# Fitting a helical minibinder to an Rha family regulator

This site poses a problem of mixed chemistry: its nonpolar patches lie among basic and acidic side chains, so a binder must cover the former while accommodating charges of both signs. The target is an Rha family transcriptional regulator from Aquitalea sp. USM4, possibly a single domain of it. Structures here are computed, and every statement about binding comes from a predicted interface rather than a measurement.

Target sequence: MEPIDKAISLAGNPTRLAKLVGLSQPTVRAWKLREKRIEADNVLKVSAALGYQVTPHELRPDIYPFETDAIPHEFREVLKEGK

Starting binder, 94 residues: MSAEERRRFAERLARAYERVVERSEAREAAGEMRGILREMRRRVRDRELRGYIRILERMARRRLEKADDVAAAGLILMALVVARKLERAYERAQ

Backbone model:
């Protein structure tokens, strides 16, 4: 499953993800349809809204090259068991 | 703790998430989540899962002072991960 599909699924649907992070639904739909890549400015907010279950690295590995980049330490501890 | 109790925590947390995403009730949902986490901590005996619950309680106290929707949603969805781990632990014990 691609990271953006996982993010949308965790939020519930494209409308819910958009609403949570203050973006338009067409913006999130464009990500879902692979018409546009998630913008750098939106990566951290989207990841945070999902409790980092989709990481900044997964969303934009070109910007966040390490798996734990930009994940607060406390979240890393809770997510660790899933690996 | 029964399978129904474990499912109830996840269902209650899912409803708290709905309060945030559908109604922008981050402060109310965060309070609800903290209460659910406290109940989980009292009833869960597994040392590792208790550790996760305590981390989430601390994060809720530190990060939800302003009750922003992003922070509330993220923490509630993480609490759901822990609640679902409880559910799976019960299933494996059978």
């Amino acid at each position: 499953m691609e990271p953006i599909d996982k993010a949308i699924s965790l939020a519930g649907n494209p409308t819910r993800l958009a609403k949570l992070v203050g973006l338009s639904q067409p913006t999130v739909r464009a990500w879902k349809l692979r018409e546009k890549r998630i913008e750098a400015d939106n990566v951290l907010k989207v990841s945070a809204a999902l409790g980092y279950q989709v990481t900044p690295h997964e969303l934009r590995p070109d910007i966040y090259p390490f798996e734990t980049d930009a994940i607060p330490h406390e979240f890393r501890e809770v997510l660790k068991e899933g690996k | 703790m029964s399978a129904e109790e474990r499912r109830r925590f996840a269902e209650r947390l899912a409803r708290a998430y709905e309060r945030v995403v559908e109604r922008s009730e981050a402060r109310e949902a965060a309070g609800e989540m903290r209460g659910i986490l406290r109940e989980m901590r009292r009833r869960v005996r597994d040392r590792e899962l208790r550790g996760y619950i305590r981390i989430l309680e601390r994060m809720a106290r530190r990060r939800l002072e302003k009750a922003d929707d992003v922070a509330a949603a993220g923490l509630i969805l993480m609490a759901l991960v822990v609640a679902r781990k409880l559910e799976r632990a019960y299933e494996r014990a059978q």

Initially, binder helix 1 meets target A11, R16, K19 and L20. Helix 3 lies against the target's E74 to E81 stretch, and helix 4 reaches from target L20 across A48 to Q53 and on to E81. All substitutions are in the binder. Each design is built from and compared with the current lead, at first the starting binder.

## E to D at position 48, L to F at 77, K to F at 85

If these substitutions are introduced, predicted binding is greatly impaired. F77 extends from target L50 to L10 and Q53, but F85 cannot keep lysine's salt bridge to target E81, and D48 makes no steady contact. Binder Y17 also leaves target A11, suggesting a disturbance that reaches helix 1.

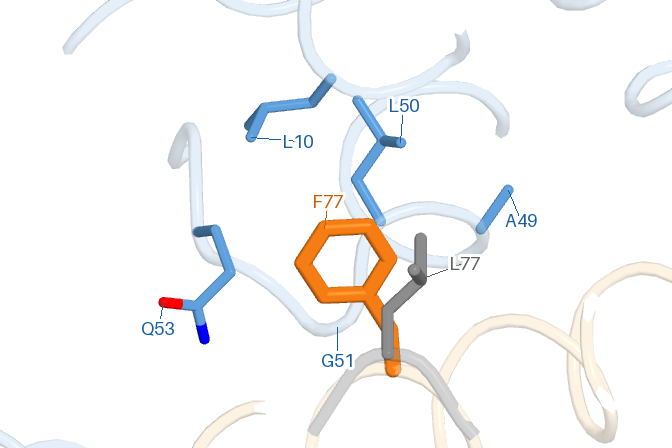
L to F at position 77 near target L10, L50 and Q53, with the old side chain gray, the new one orange and target residues blue. Throughout, dashed lines are the polar contacts of just the one model drawn; a bond that most other predictions lack is treated as absent in the text.

## E to K at position 22, R to L at 62, D to R at 69

For this variant, modelled binding deteriorates sharply. K22 replaces salt bridges to target R16 and K19 with a like charge beside R16, a plausible penalty. L62 gives up the bridge to target E74, and binder Y17 loses target A11. R69 adds hydrogen bonds to the backbone of target K19 and L20, apparently too little to compensate.

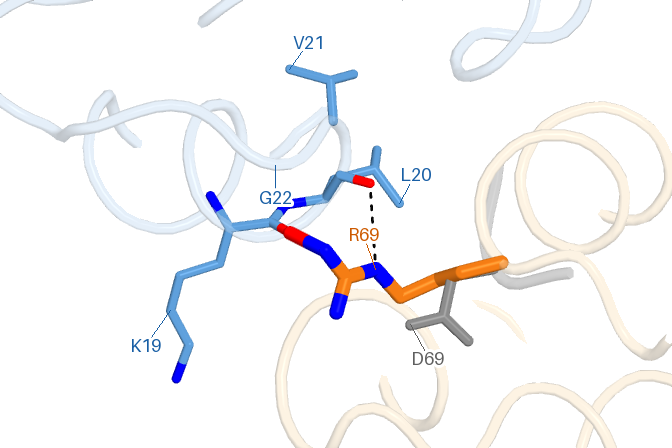
D to R at position 69 beside target K19, L20 and V21.

## A to L at position 30, Y to N at 52

Compared with the current lead, this pair produces tighter predicted binding and is carried forward. Position 30, in helix 2, has no steady target contact before or after. In helix 3, the smaller N52 keeps tyrosine's contact with target V78 but releases E81. These contacts do not explain the gain.

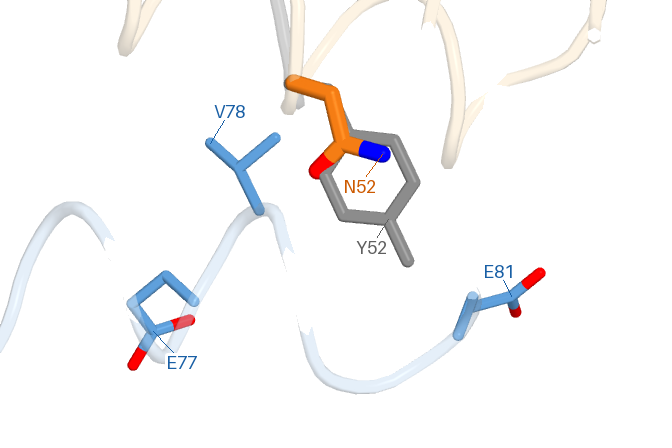
Y to N at position 52 with target E77, V78 and E81.

## E to Q at position 22, V to I at 70, G to S at 74

The computed consequence for complex formation is a loss. I70 reaches additional target residues, V21 and K45, and S74 adds a hydrogen bond to the target A48 backbone while retaining glycine's to A49. Neutral Q22, however, forfeits the salt bridges to target R16 and K19, which may outweigh those additions.

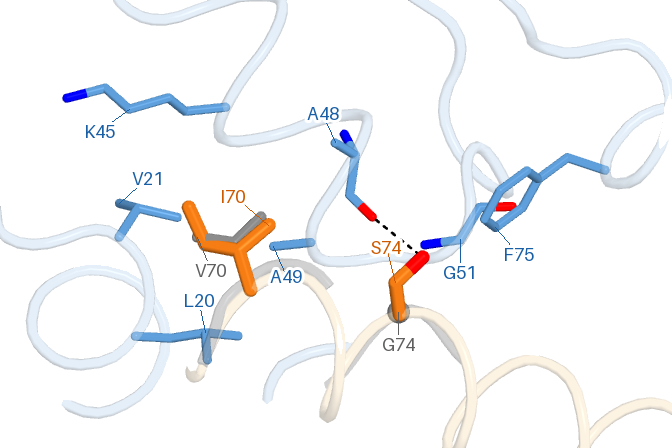
V to I at position 70 and G to S at 74 with target V21, K45, A48, A49 and F75.

## Y to F at position 17, R to E at 62, L to N at 77

The predicted affinity roughly equals that of the current lead, which stays. F17 loses the hydroxyl's hydrogen bond to target A11 but still covers A11 and L20. E62 abandons target E74. N77 keeps contact with target L50 and adds hydrogen bonds to Q53 and the A49 backbone, so gains and losses may cancel.

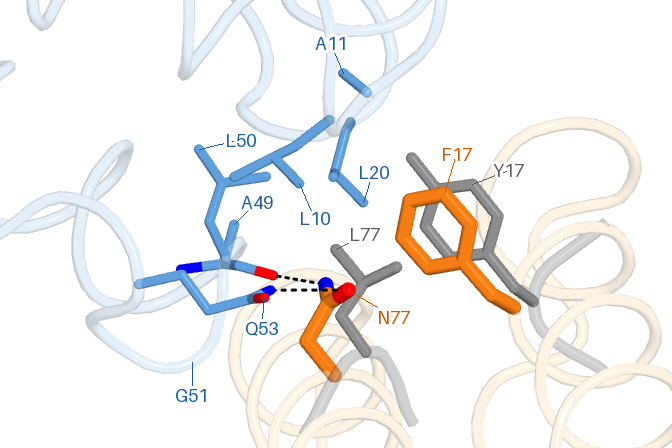
Y to F at position 17 and L to N at 77 with target A11, L20, A49, L50 and Q53.

## I to R at position 55, L to Y at 56, G to Q at 74

With these introduced, predicted binding is severely impaired, and the binder cannot be placed reliably. I55 lay against target E74, E77 and V78, whereas L56 had no steady contact. G74 approached target A49 backbone to backbone, so glutamine may be too large there, though its effect is not isolated.

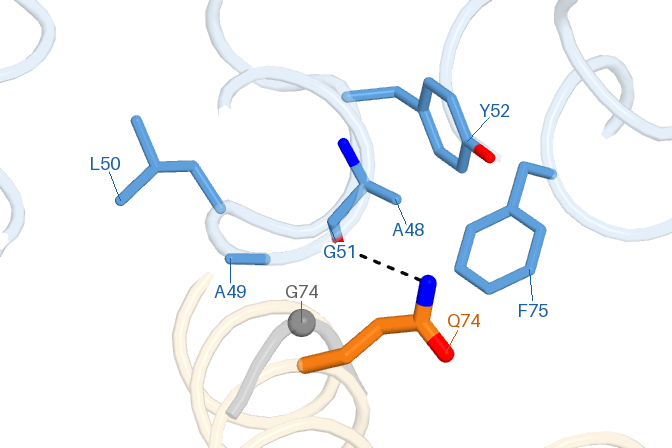
G to Q at position 74 near target A48, A49, L50 and F75.

## A to V at position 73, L to I at 75, K to R at 85

Binding is expected to deteriorate greatly, and the complex has no dependable structure. A73 rested on target L20, L75 rested on target F75, and K85 only grazed the region around target E81. Valine and isoleucine branch close to the backbone, which could strain helix 4 or spoil its fit.

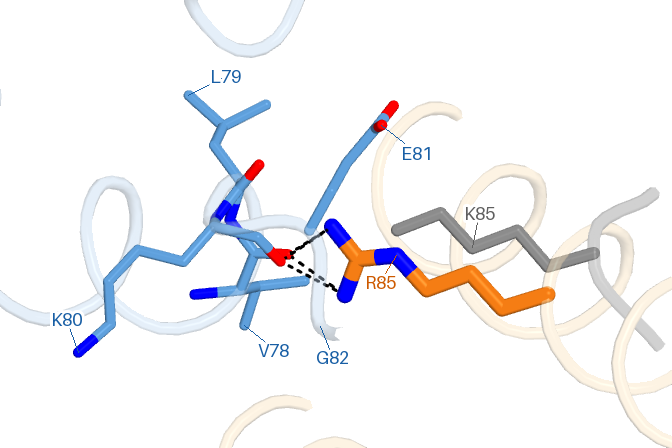
K to R at position 85 near target V78, E81 and G82.

## V to E at position 21, M to S at 78, K to H at 85

These substitutions produce much looser predicted binding, with the binder's placement uncertain. E21 puts a charge where valine covered target R16 and L20. Serine is too short to span target G51, Q53, F75, V78 and L79 as M78 did. Either could be costly, and the effect of H85 is unresolved.

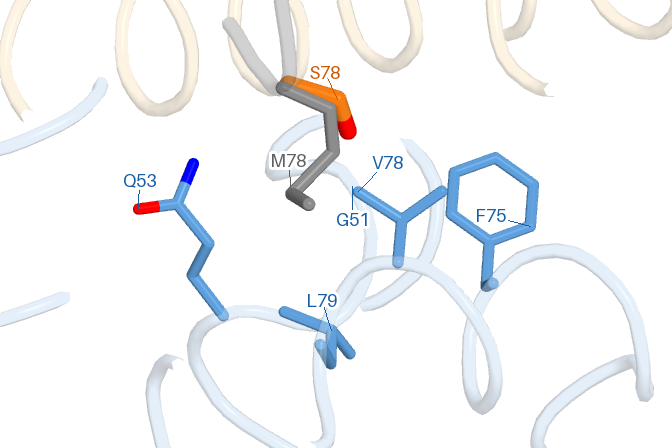
M to S at position 78, overlaid on the earlier design's pose, with target G51, Q53, F75, V78 and L79.

## M to L at position 59, L to S at 77

The modelled consequence is a large loss. L59 retains target F75 but drops E74, and S77 touches target L50 without the hydrogen bonds asparagine made. Binder K85 gains hydrogen bonds to the target backbone, yet binder Y17 loses both target A11 and L20, suggesting that helix 1 sits less well.

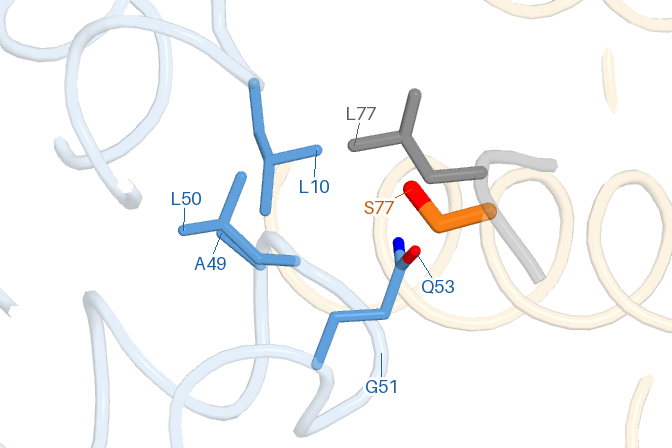
L to S at position 77 near target A49, L50 and Q53.

## E to D at position 48, R to A at 58, R to N at 62

Predicted affinity trails the current lead. D48 withdraws from target E81, easing a like-charge contact, but A58 and N62 remove both arginine bridges to target E74. The earlier design with E62 lost one bridge without a net cost, so losing both may be the difficulty.

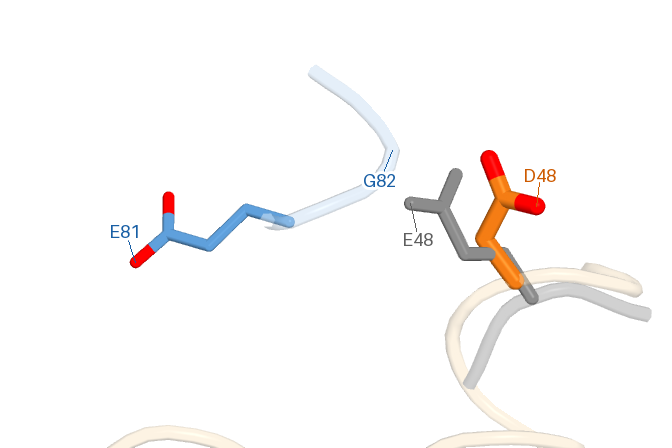
E to D at position 48 near target E81 and G82.

## L to P at position 75, V to A at 82

If this pair is introduced, computed binding falls steeply and no credible arrangement emerges. Binder V82 only brushed target V78, while L75 packed against target F75. Proline is the likelier culprit, since it removes that leucine and cannot donate a backbone hydrogen bond within helix 4.

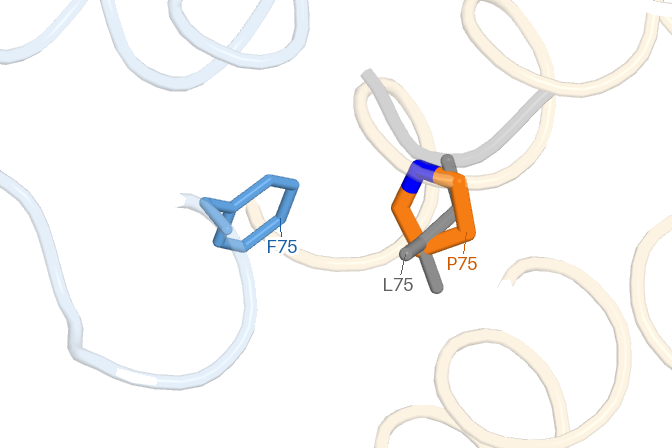
L to P at position 75 beside target F75.

## V to W at position 21, V to Y at 70, K to R at 85

For this variant, predicted binding weakens greatly. W21 adds target K19 to valine's contacts, and R85 engages target V78 and E81. But Y70 leaves target A48 and A49 for K19, while binder E22 loses both salt bridges and binder Y17 loses target L20. The large rings probably crowd this end of the interface.

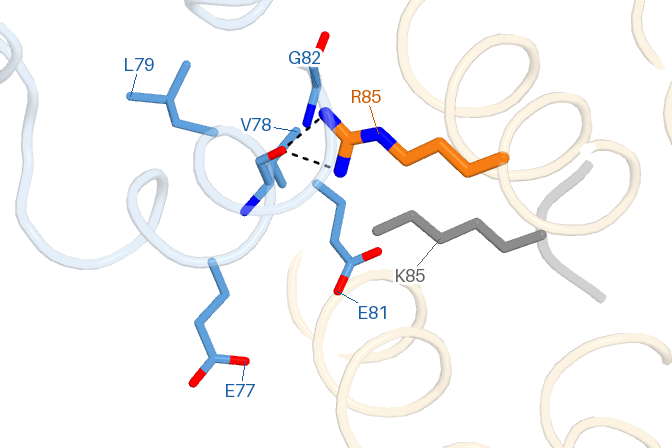
K to R at position 85 with target V78, L79 and E81.

## E to Q at position 48, I to L at 55, K to H at 85

Against the current lead, modelled binding is much looser. Q48 turns a like-charge contact with target E81 into a hydrogen bond, but L55 loses target E74 and H85 has no steady partner. Binder R63 replaces R58 at target E74, and binder N52 leaves target V78, hinting that helix 3 shifts.

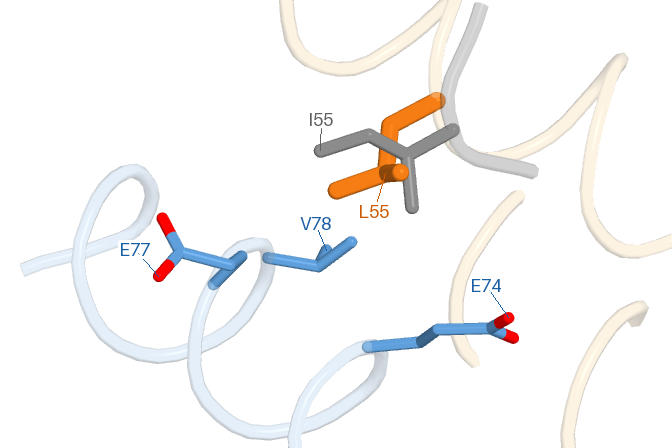
I to L at position 55 with target E74, E77 and V78.

## E to D at position 18, M to H at 59, M to L at 78

The predicted consequence is a gain, and this design becomes the current lead. D18 preserves the salt bridge to target R16. H59 keeps target F75 and hydrogen-bonds to E74, suiting a boundary between an aromatic ring and an acid. L78 retains methionine's contacts except target Q53, which binder V81 now touches. Credit cannot be assigned to one substitution.

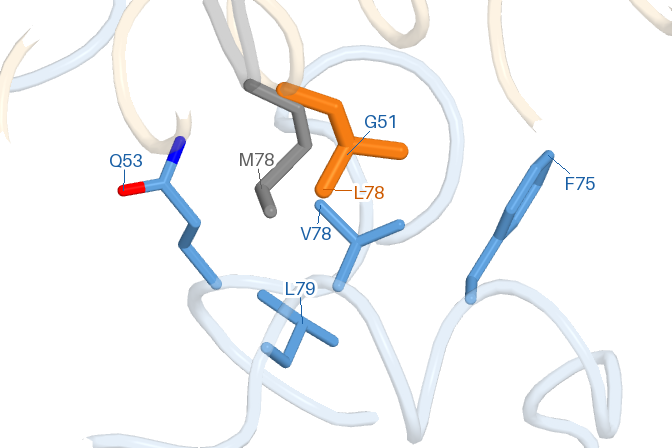
M to L at position 78 among target G51, F75, V78 and L79.

## R to W at position 58, R to E at 84

Computed affinity about equals the current lead's, so neither substitution is kept. W58 loses the bridge to target E74, and E84 gives up a marginal contact with target Q53. Binder H59 now also packs against target E74, perhaps making the arginine dispensable.

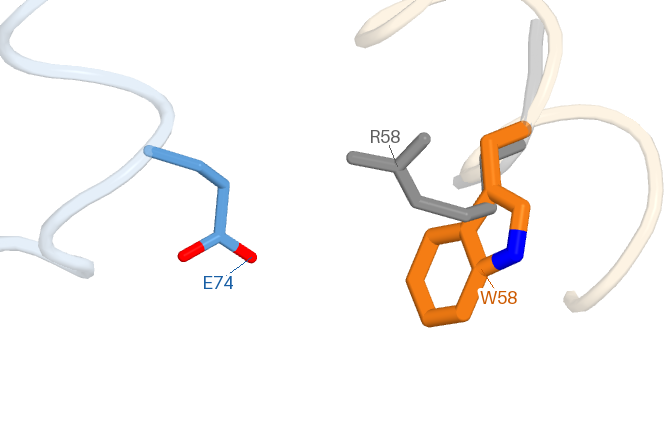
R to W at position 58 near target E74.

## A to M at position 10, Y to F at 17, L to Q at 77

If these are introduced, predicted binding improves, and all are carried forward. Position 10 has no steady target contact either way. F17 trades the hydrogen bond to target A11 for renewed packing on L20. Q77 keeps target L50 and hydrogen-bonds to Q53, as binder R84 now does too. An amide plausibly suits this partly polar spot, although no substitution is tested alone.

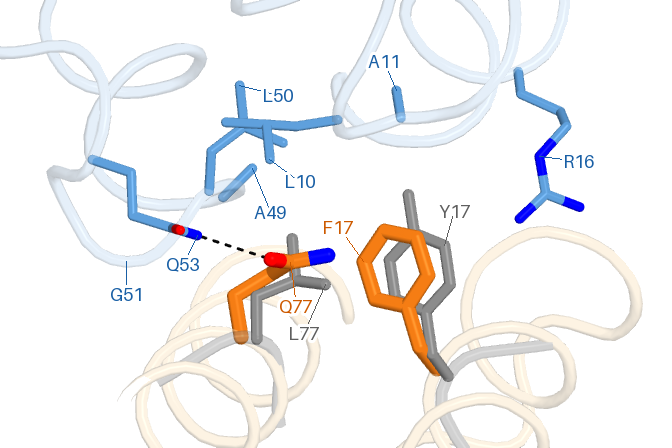
Y to F at position 17 and L to Q at 77 with target A11, L50 and Q53.

## E to S at position 22, D to T at 69, K to L at 85

Expected binding deteriorates sharply, leaving no trustworthy model of the complex. Serine cannot reproduce the salt bridge from E22 to target R16, nor leucine the hydrogen bonds from K85 to the backbone of target V78 and K80. D69 had only skimmed target L20, making the other changes likelier causes.

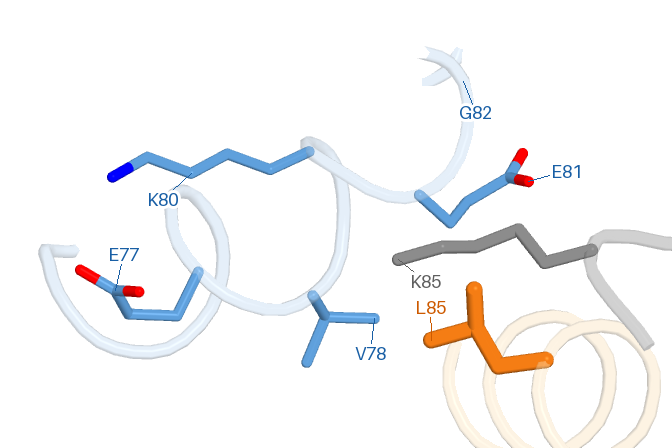
K to L at position 85 near target V78, K80 and E81.

## N to K at position 52, H to E at 59

This pair produces roughly equivalent predicted binding and is not adopted. K52 keeps target V78 and adds hydrogen bonds to the backbone of target E77 and K80. E59 still covers target F75 but brings a like charge to E74, and binder R58 loses its bridge there. The effects may offset each other.

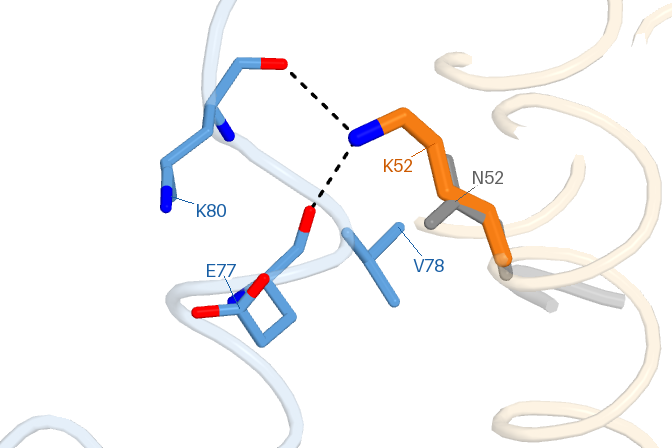
N to K at position 52 with target E77, V78 and K80.

## F to L at position 17, I to L at 55, L to V at 78

The computed consequence is a large loss. L17 leaves target A11 and L20, L55 keeps target E74 but loses F75 and V78, and the shorter V78 of the binder no longer reaches target L79. Binder H59 also leaves target F75. The substitutions remain hydrophobic, which points to size and shape as the problem.

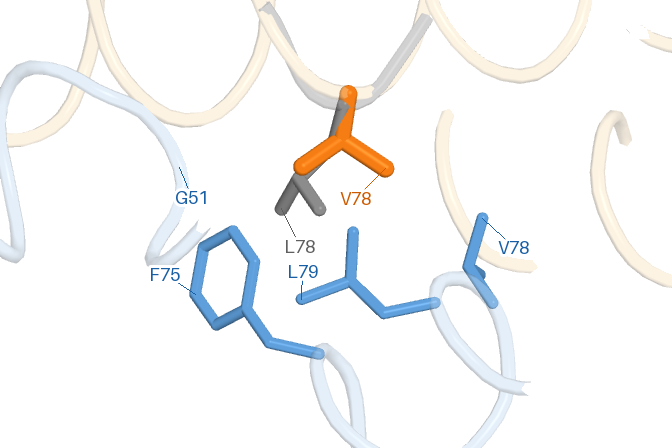
L to V at position 78 with target G51, F75, V78 and L79.

## What this target wants from a binder

The best design overall is the lead that acquires M10, F17 and Q77, and it also carries D18, L30, N52, H59 and L78. It has a confidently modelled interface and far better predicted binding than the start.

Final binder: MSAEERRRFMERLARAFDRVVERSEAREALGEMRGILREMRRRVRDRELRGNIRILERHARRRLEKADDVAAAGLIQLALVVARKLERAYERAQ

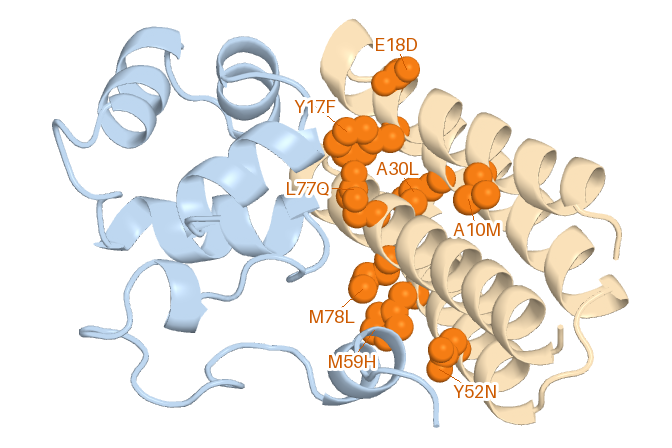
The final complex, with the target pale blue, the binder pale orange and side chains that differ from the start as orange spheres.

Because substitutions come in groups, preferences at single positions are inferences. The predictions favor closely fitted nonpolar packing: binder I55, L75 and a leucine or methionine at 78 over the target's F75, V78 and L79 patch, and an aromatic at 17 with V21 over target A11 and L20. Helix 4 appears to need compact V70, A73 and G74 where it passes target L20, A48 and A49.

Around that packing, the predictions favor acids at binder positions 18 and 22 facing target R16, an amide at 77 for target Q53, and a partner such as binder H59 or R58 for target E74. Lysine is worth keeping at 85, since every design replacing it fares far worse in the models, always alongside other changes. The models argue against removing the charge at 22, large rings at 21 and 70, short side chains at 78, proline in helix 4, and treating leucine and isoleucine as interchangeable at 55 or 75.